# Designing an antibody Fv against a bacterial cytoplasmic protein

The target is a bacterial cytoplasmic protein, possibly a single domain of it: MKKIVFLLEEPSMKVLLDNLLPRLLSSLEIDTSEVSFKTIPHEGKQDLEKSIPRKLRAWREPGVRFIIVRDQDGADCIRLKKRLYQLCVDAGRDDSVVRIACNELESWFLGDLGAVAAAYNKPEIARLKNKAKFREPDNLSNAAQELKRLIPRYQKLKGARLIAPYIDYRRNHSNSFLILVEGIVRAIGSWR

The starting Fv, with heavy (HC) and light (LC) chains each numbered sequentially: VH: EVQLQQSGAELVRPGALVKLSCKASGFTFTSYLMHWVKQRPEQGLEWIGRIYAYDGDTIYDPKFQGKASITADTSSNTAYLQLSSLTSEDTAVYYCARQPPLALGYLFDYWGQGTSVTVSS VL: DIQMTQSPASLSVSVGETVTITCRASENIDKYLAWYQQKQGKSPQLLVYAADNLKDGVPSRFSGSGSGTQYSLKINSLQSEDFGNYYCQHGSKYFIWTFGGGTKLEIK

Modelled complex:
Amino acid sequence: MKKIVFLLEEPSMKVLLDNLLPRLLSSLEIDTSEVSFKTIPHEGKQDLEKSIPRKLRAWREPGVRFIIVRDQDGADCIRLKKRLYQLCVDAGRDDSVVRIACNELESWFLGDLGAVAAAYNKPEIARLKNKAKFREPDNLSNAAQELKRLIPRYQKLKGARLIAPYIDYRRNHSNSFLILVEGIVRAIGSWR
Amino acid sequence: EVQLQQSGAELVRPGALVKLSCKASGFTFTSYLMHWVKQRPEQGLEWIGRIYAYDGDTIYDPKFQGKASITADTSSNTAYLQLSSLTSEDTAVYYCARQPPLALGYLFDYWGQGTSVTVSS
Amino acid sequence: DIQMTQSPASLSVSVGETVTITCRASENIDKYLAWYQQKQGKSPQLLVYAADNLKDGVPSRFSGSGSGTQYSLKINSLQSEDFGNYYCQHGSKYFIWTFGGGTKLEIK
């Protein structure tokens, strides 16, 4: 059995992944007895980055692989990804996967405005998916603020709970979300 | 207006290395995934791999692991394909193609004109 | 990996005829399939995406259909510019882009 441990910058990422991962396995027709997931949320980037070496060094189970998920938060994405990967290598886990939400988690929600529309029962939002800025949500420097413009009541954790059940990776406009899903699939190591 | 301009034909010897380029214009280079596709004479299309230039992420078909290396330079909006340890099996036309930031279909909406690579002794 | 089996491998037909090219996926791909045309000496061009959506600018004599594992590209009233090679393609399920073997459409 393969085990994948996610080290996540914040609790809303856990809410998203806990919803997404079973549906991803089902869509890939992967037996749930072949892989297990553990999602570990953190209290921001500093907490996550301290946790990486501790968790990776301490984990003794065979057949475990780590996926690190962090917001870009305005950083240079290539340099951030390399730095986080180097933390994993220095902890003896060079098979770890690093994934960045560009620029922040809300870009993944804005990449699926159909999911947002369903979550808040506002079908007019789904018609915005072809507007220029929502066709390239990873380019939004303030995705959280854009989402709050569409949904004034939006709150990060509650929003993740409401939106996550409707997220479909096959229709998401966010390349960083697509790349997250690719990383999960490759970490599982089976396509049948 | 969207253009993918590829470098010129290459004639190289077995065992050599070649680096092909694909210069993008008319769109935001870092918003698209860039793919490389091989086509041998009188043969079908083979996917080599792709790069997301924004975060540097690459994926390769297992058949091209160790053969191909895909890079990008965001300052010049150029993707590169490097092929090493060339053999006659690498004689082909190589295309770059872009994948739009729409996950559905995973399609290639624009292709470069192709670069012919001939490996001969 | 998803295997894409395309048939026929070649077809010799006259202008004005109607042609159907088929593509079979080794497992359900939920309409995540594209069709490309490649004329001799040219790069491939997208015709159809998501199984049945015509790309803007593609003549209406082209149509795509299918679901599950079975897909088709139909060309009504063939024109002389339609001769060339046709490929189906899938990439979404396992993030490996797989092309069908191609169909060469020749003038009789």

Every structure and outcome here is computed rather than measured, with each edit's effect inferred from how well the predicted interface scores.

## CDR-H1 and CDR-L3

What happens when HC S31D, LC K93N and LC Y94N are made together?

Result: a large predicted loss. HC S31 hydrogen-bonds to target E136 and N139. The aspartate keeps the N139 bond but puts a negative charge beside E136, which may repel it. LC N94 also gives up the tyrosine's packing on target L28, so blame cannot be assigned to one edit.

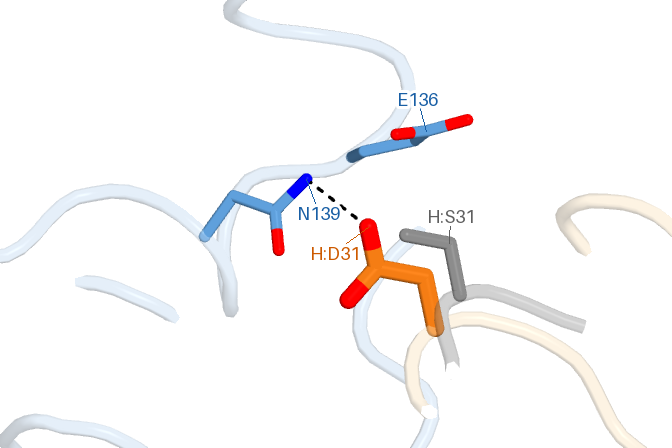
HC S31D near target E136 and N139, with the old side chain gray, the new one orange and target residues blue. Throughout, dashed lines are the polar contacts of just the one model drawn; some don't hold up in repeat predictions, and the text doesn't count them.

How does LC K93N fare alone?

Result: it is predicted to weaken binding. The lysine only grazes target S27, L28 and E29, while the asparagine brushes L28, Y169 and R170. A positive charge near E29 may help, but such faint contacts explain little.

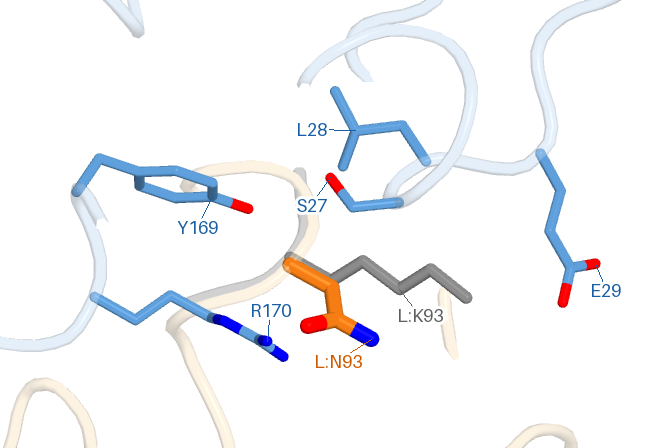
LC K93N with target S27, L28, E29, Y169 and R170.

What about pairing LC Y94N with LC F95Y?

Result: the calculation strongly disfavors this mutant. LC F95 rests against target Y169, L178, V181, E182 and V185, and its backbone hydrogen-bonds to R186. Tyrosine loses Y169, L178 and that bond, perhaps because its hydroxyl suits this largely nonpolar patch poorly. LC N94 again loses target L28 and may share responsibility.

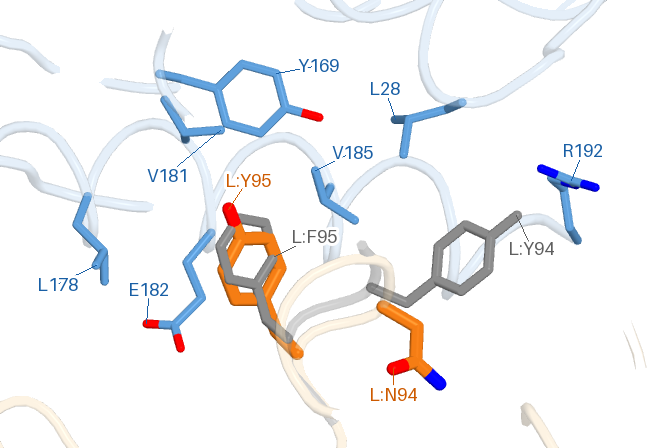
LC F95Y and Y94N with target L28, Y169, L178, V181, E182 and V185.

## CDR-H2 and the flanking loops

How does the interface respond to HC S31Y, R50D and D57N?

Result: binding is predicted to diminish sharply. HC R50 forms a salt bridge with target E182, and HC D57 forms others with target K81 and R99. All are lost, which is the likeliest cause, although HC N57 finds a hydrogen bond to target R186. HC Y31 keeps its bond to target N139 but leaves E136.

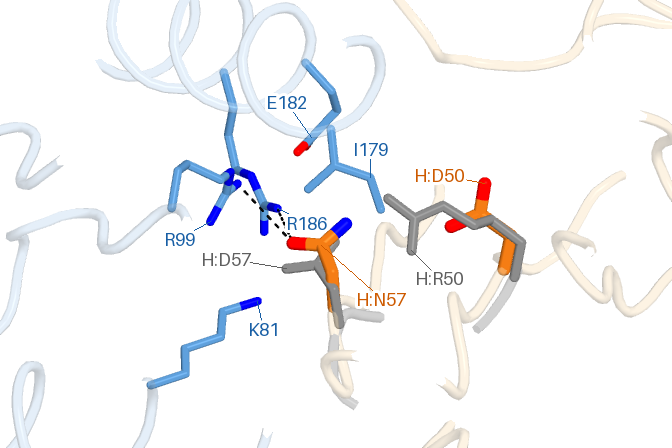
HC D57N and R50D with target K81, R99, I179, E182 and R186.

What comes of HC A53W with HC Y106T?

Result: the score is essentially unchanged. In CDR-H2, tryptophan merely skims target I78, as alanine does. In CDR-H3, threonine loses the tyrosine's packing on target L178. New hydrogen bonds from HC T30 and Y32 to target N139 and E136 may compensate.

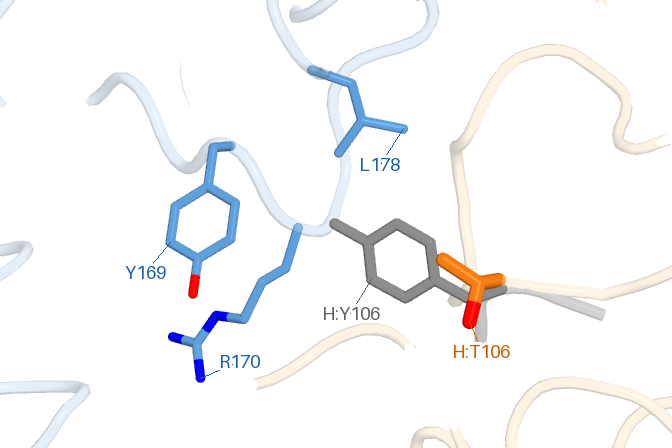
HC Y106T with target Y169, R170 and L178.

What does HC I59F do?

Result: it is predicted to strengthen binding, and this mutant becomes the current lead. Both side chains lie against target E182 and R186, but a flat ring may fit better along the arginine. The backbone of neighboring HC T58 also gains a hydrogen bond to target R186, and HC P101 now meets target H173.

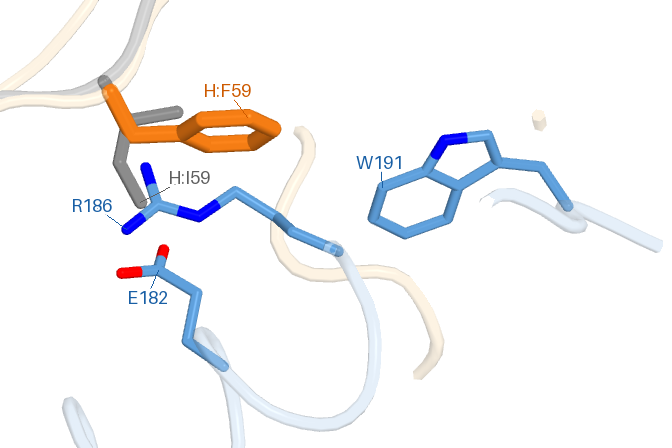
HC I59F with target E182, R186 and W191.

## Around LC 93 and the CDR-H2 tip

How does LC K93N behave with HC F59 in place?

Result: it is inferior to the current lead by the score. The asparagine has no lasting target contact, while HC F59 loses target E182 and HC Y106 loses target L178. Two separate tests now favor lysine over asparagine, despite its light touch.

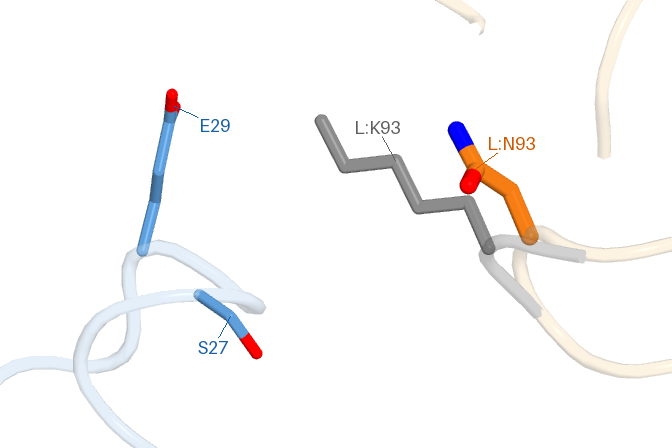
LC K93N with target S27 and E29.

What follows from HC Y32F plus HC Y54L?

Result: the calculation has no clear preference, so the current lead stays. Either ring at HC 32 makes only glancing contact with target E136 and N175. Leucine at HC 54, on the tip of CDR-H2, drops the tyrosine's hydrogen bond to target Q72 but still packs on C77 and C102. That bond appears dispensable.

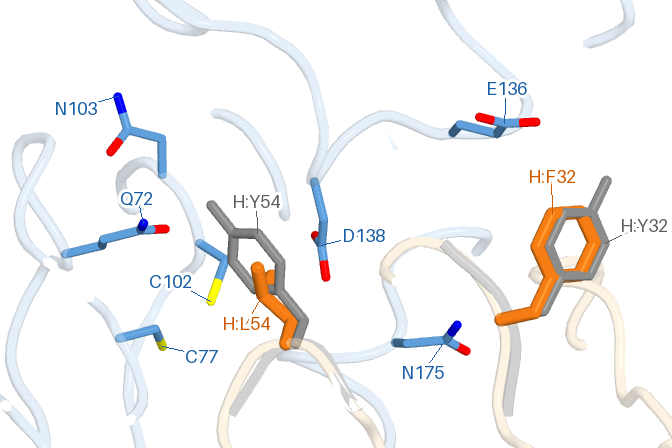
HC Y54L and Y32F with target Q72, C77, C102, E136 and N175.

And if HC D55N accompanies HC F59Y?

Result: a predicted loss. Neutral N55 still touches target C77 but cannot keep the aspartate's salt bridge with K81. HC Y59 retains target E182 and R186, though the HC T58 backbone bond to R186 disappears. The lost charge pair is a plausible cause, but neither edit is isolated.

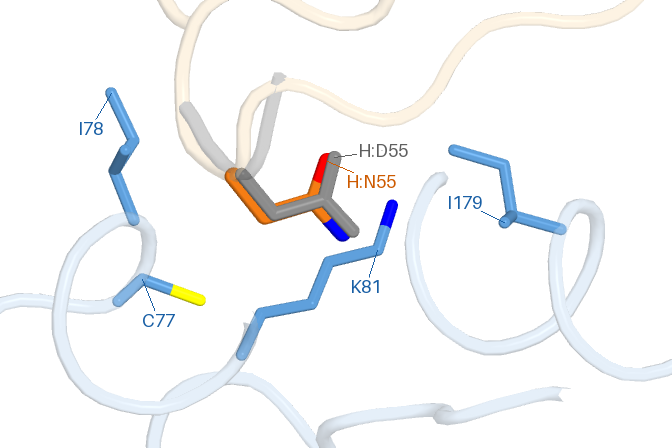
HC D55N with target C77, I78, K81 and I179.

## Side chains across the heavy-chain loops

What is the combined effect of HC F29I, Y54M and Y106F?

Result: the mutant is superior by the score, and all three edits enter the current lead. HC 29 has no stable target contact in either form. HC M54 keeps target C77 while giving up Q72 and C102. HC F106 adds target Y169 to the tyrosine's contacts with R170 and L178. Shedding a hydroxyl may suit that partly nonpolar surface, but the credit belongs to the set.

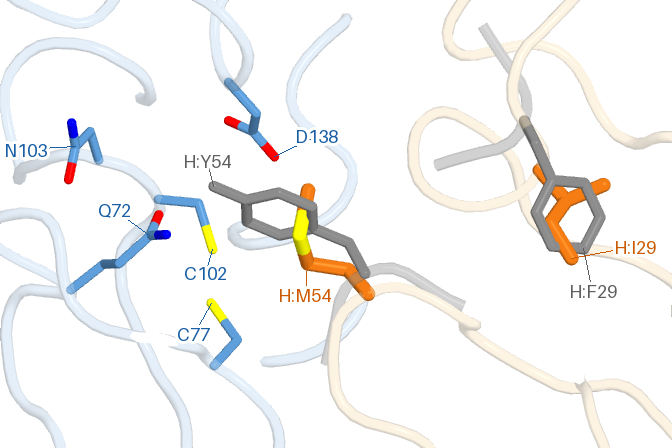
HC Y54M and F29I with target Q72, C77, C102, N103 and D138.

How do HC S31A and Y52F compare with the current lead?

Result: they are predicted to boost binding, and both are carried forward. Alanine loses the serine's hydrogen bond to target N139 but preserves the backbone bond to N175. Phenylalanine covers target N175, S176 and I179 just as tyrosine does. Meanwhile, HC L33 gains packing on target N175, and HC M54 on C102 and D138. The two hydroxyls may contribute less than this closer fit.

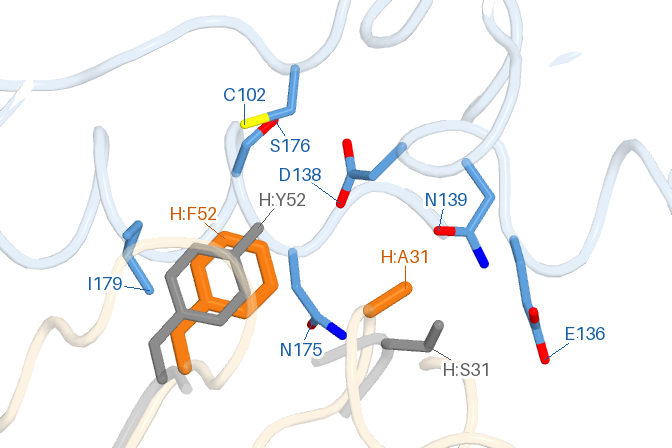
HC Y52F and S31A with target E136, N139, N175, S176 and I179.

## HC 55, HC 59 and the interface rim

Where do HC F59Y, LC Y32Q and LC I96Q leave the design?

Result: about level by the score, so none is adopted. HC Y59 still lies on target R186 and adds a hydrogen bond to it. LC Q32 loses packing on target R170, and LC Q96 loses a fleeting touch on R186. These changes may cancel, or each may matter little.

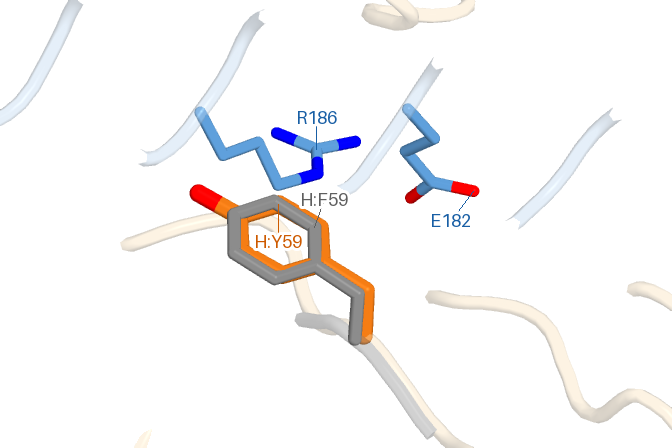
HC F59Y with target E182 and R186.

What about HC D55N, HC F59L and LC K93H together?

Result: the calculation disfavors them. HC N55 touches target C77 and K81, as the aspartate does here. HC L59 adds target E182 to R186, and LC H93 settles against target Y169 and R170. Contacts alone do not explain the decline, though HC D57 now sits near the like charge of target E182. Losing the charges at HC 55 and LC 93, or the ring at HC 59, could also matter.

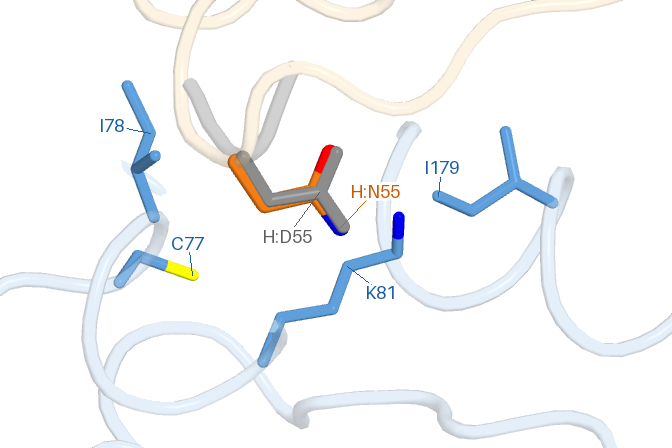
HC D55N with target C77, I78, K81 and I179.

How does the design take HC A31G, Y32V and D55G?

Result: binding is predicted to weaken greatly. HC G31 loses the backbone bond to target N175. HC V32 loses the hydrogen bond and packing that Y32 makes with target E136 in the current lead. HC G55 no longer rests on target C77 and K81. Smaller side chains cover less surface, and two glycines may also loosen the loops.

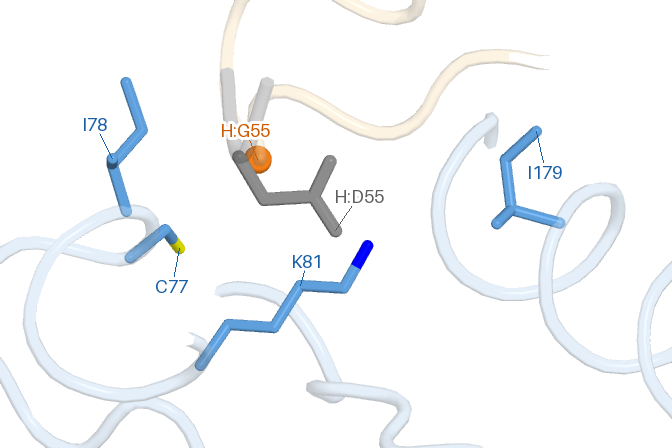
HC D55G with target C77, I78, K81 and I179.

What does LC Y94H change?

Result: little, by the score, and the current lead stands. The tyrosine now only brushes target L28, R186 and W191, and histidine brushes R186 alone. This position appears peripheral in the current lead.

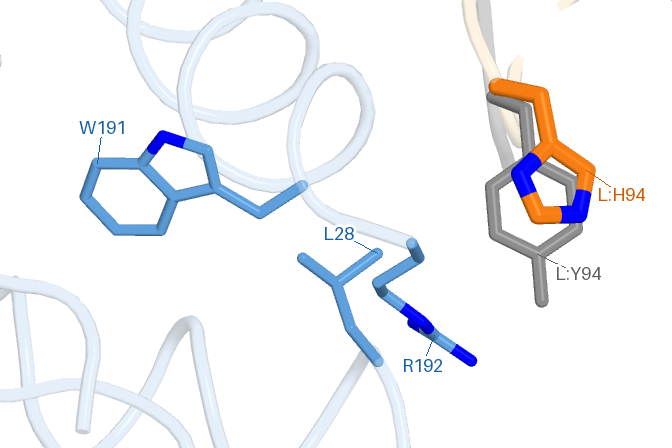
LC Y94H with target L28, W191 and R192.

## What this target wants from a binder

The best design carries HC F29I, S31A, Y52F, Y54M, I59F and Y106F. It is far superior to the start by the score, and its interface is predicted with confidence.

Its sequence is: VH: EVQLQQSGAELVRPGALVKLSCKASGFTITAYLMHWVKQRPEQGLEWIGRIFAMDGDTFYDPKFQGKASITADTSSNTAYLQLSSLTSEDTAVYYCARQPPLALGFLFDYWGQGTSVTVSS VL: DIQMTQSPASLSVSVGETVTITCRASENIDKYLAWYQQKQGKSPQLLVYAADNLKDGVPSRFSGSGSGTQYSLKINSLQSEDFGNYYCQHGSKYFIWTFGGGTKLEIK

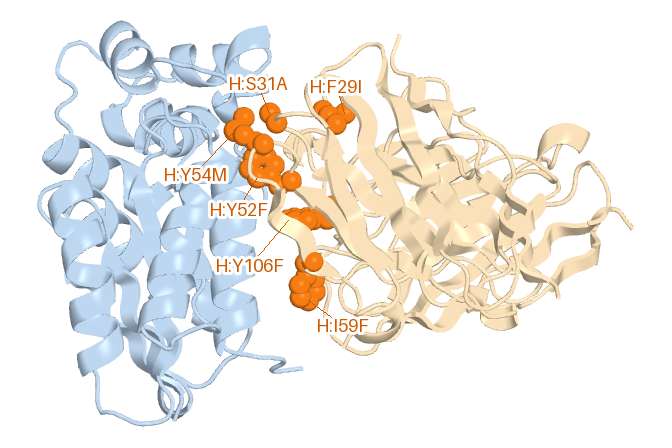
The final complex, with the target pale blue, the binder pale orange and side chains that differ from the start as orange spheres.

The predictions favor nonpolar side chains along the target helix that includes N175 to R186. LC F95 covers target L178, V181 and V185, HC F52 covers I179, and HC F106 and L102 meet L178 and R170. An aromatic ring at HC 59 suits target R186, and HC I59F is the only gain traced to a single edit. Nearby, HC 54 accepts methionine or leucine against target C77 and C102.

The calculations also favor keeping matched charges: HC R50 opposite target E182, HC D57 opposite K81 and R99, and HC D55 beside K81. In CDR-H1, alanine at HC 31 maintains the backbone bond to target N175, while HC Y32 engages E136. LC 93 prefers lysine to asparagine.

The predictions argue against an acid next to target E136, removal of the CDR-H2 charges, glycines at HC 31 and 55, and the LC Y94N and F95Y pair. These warnings come from combined edits, so the cost of each alone remains uncertain.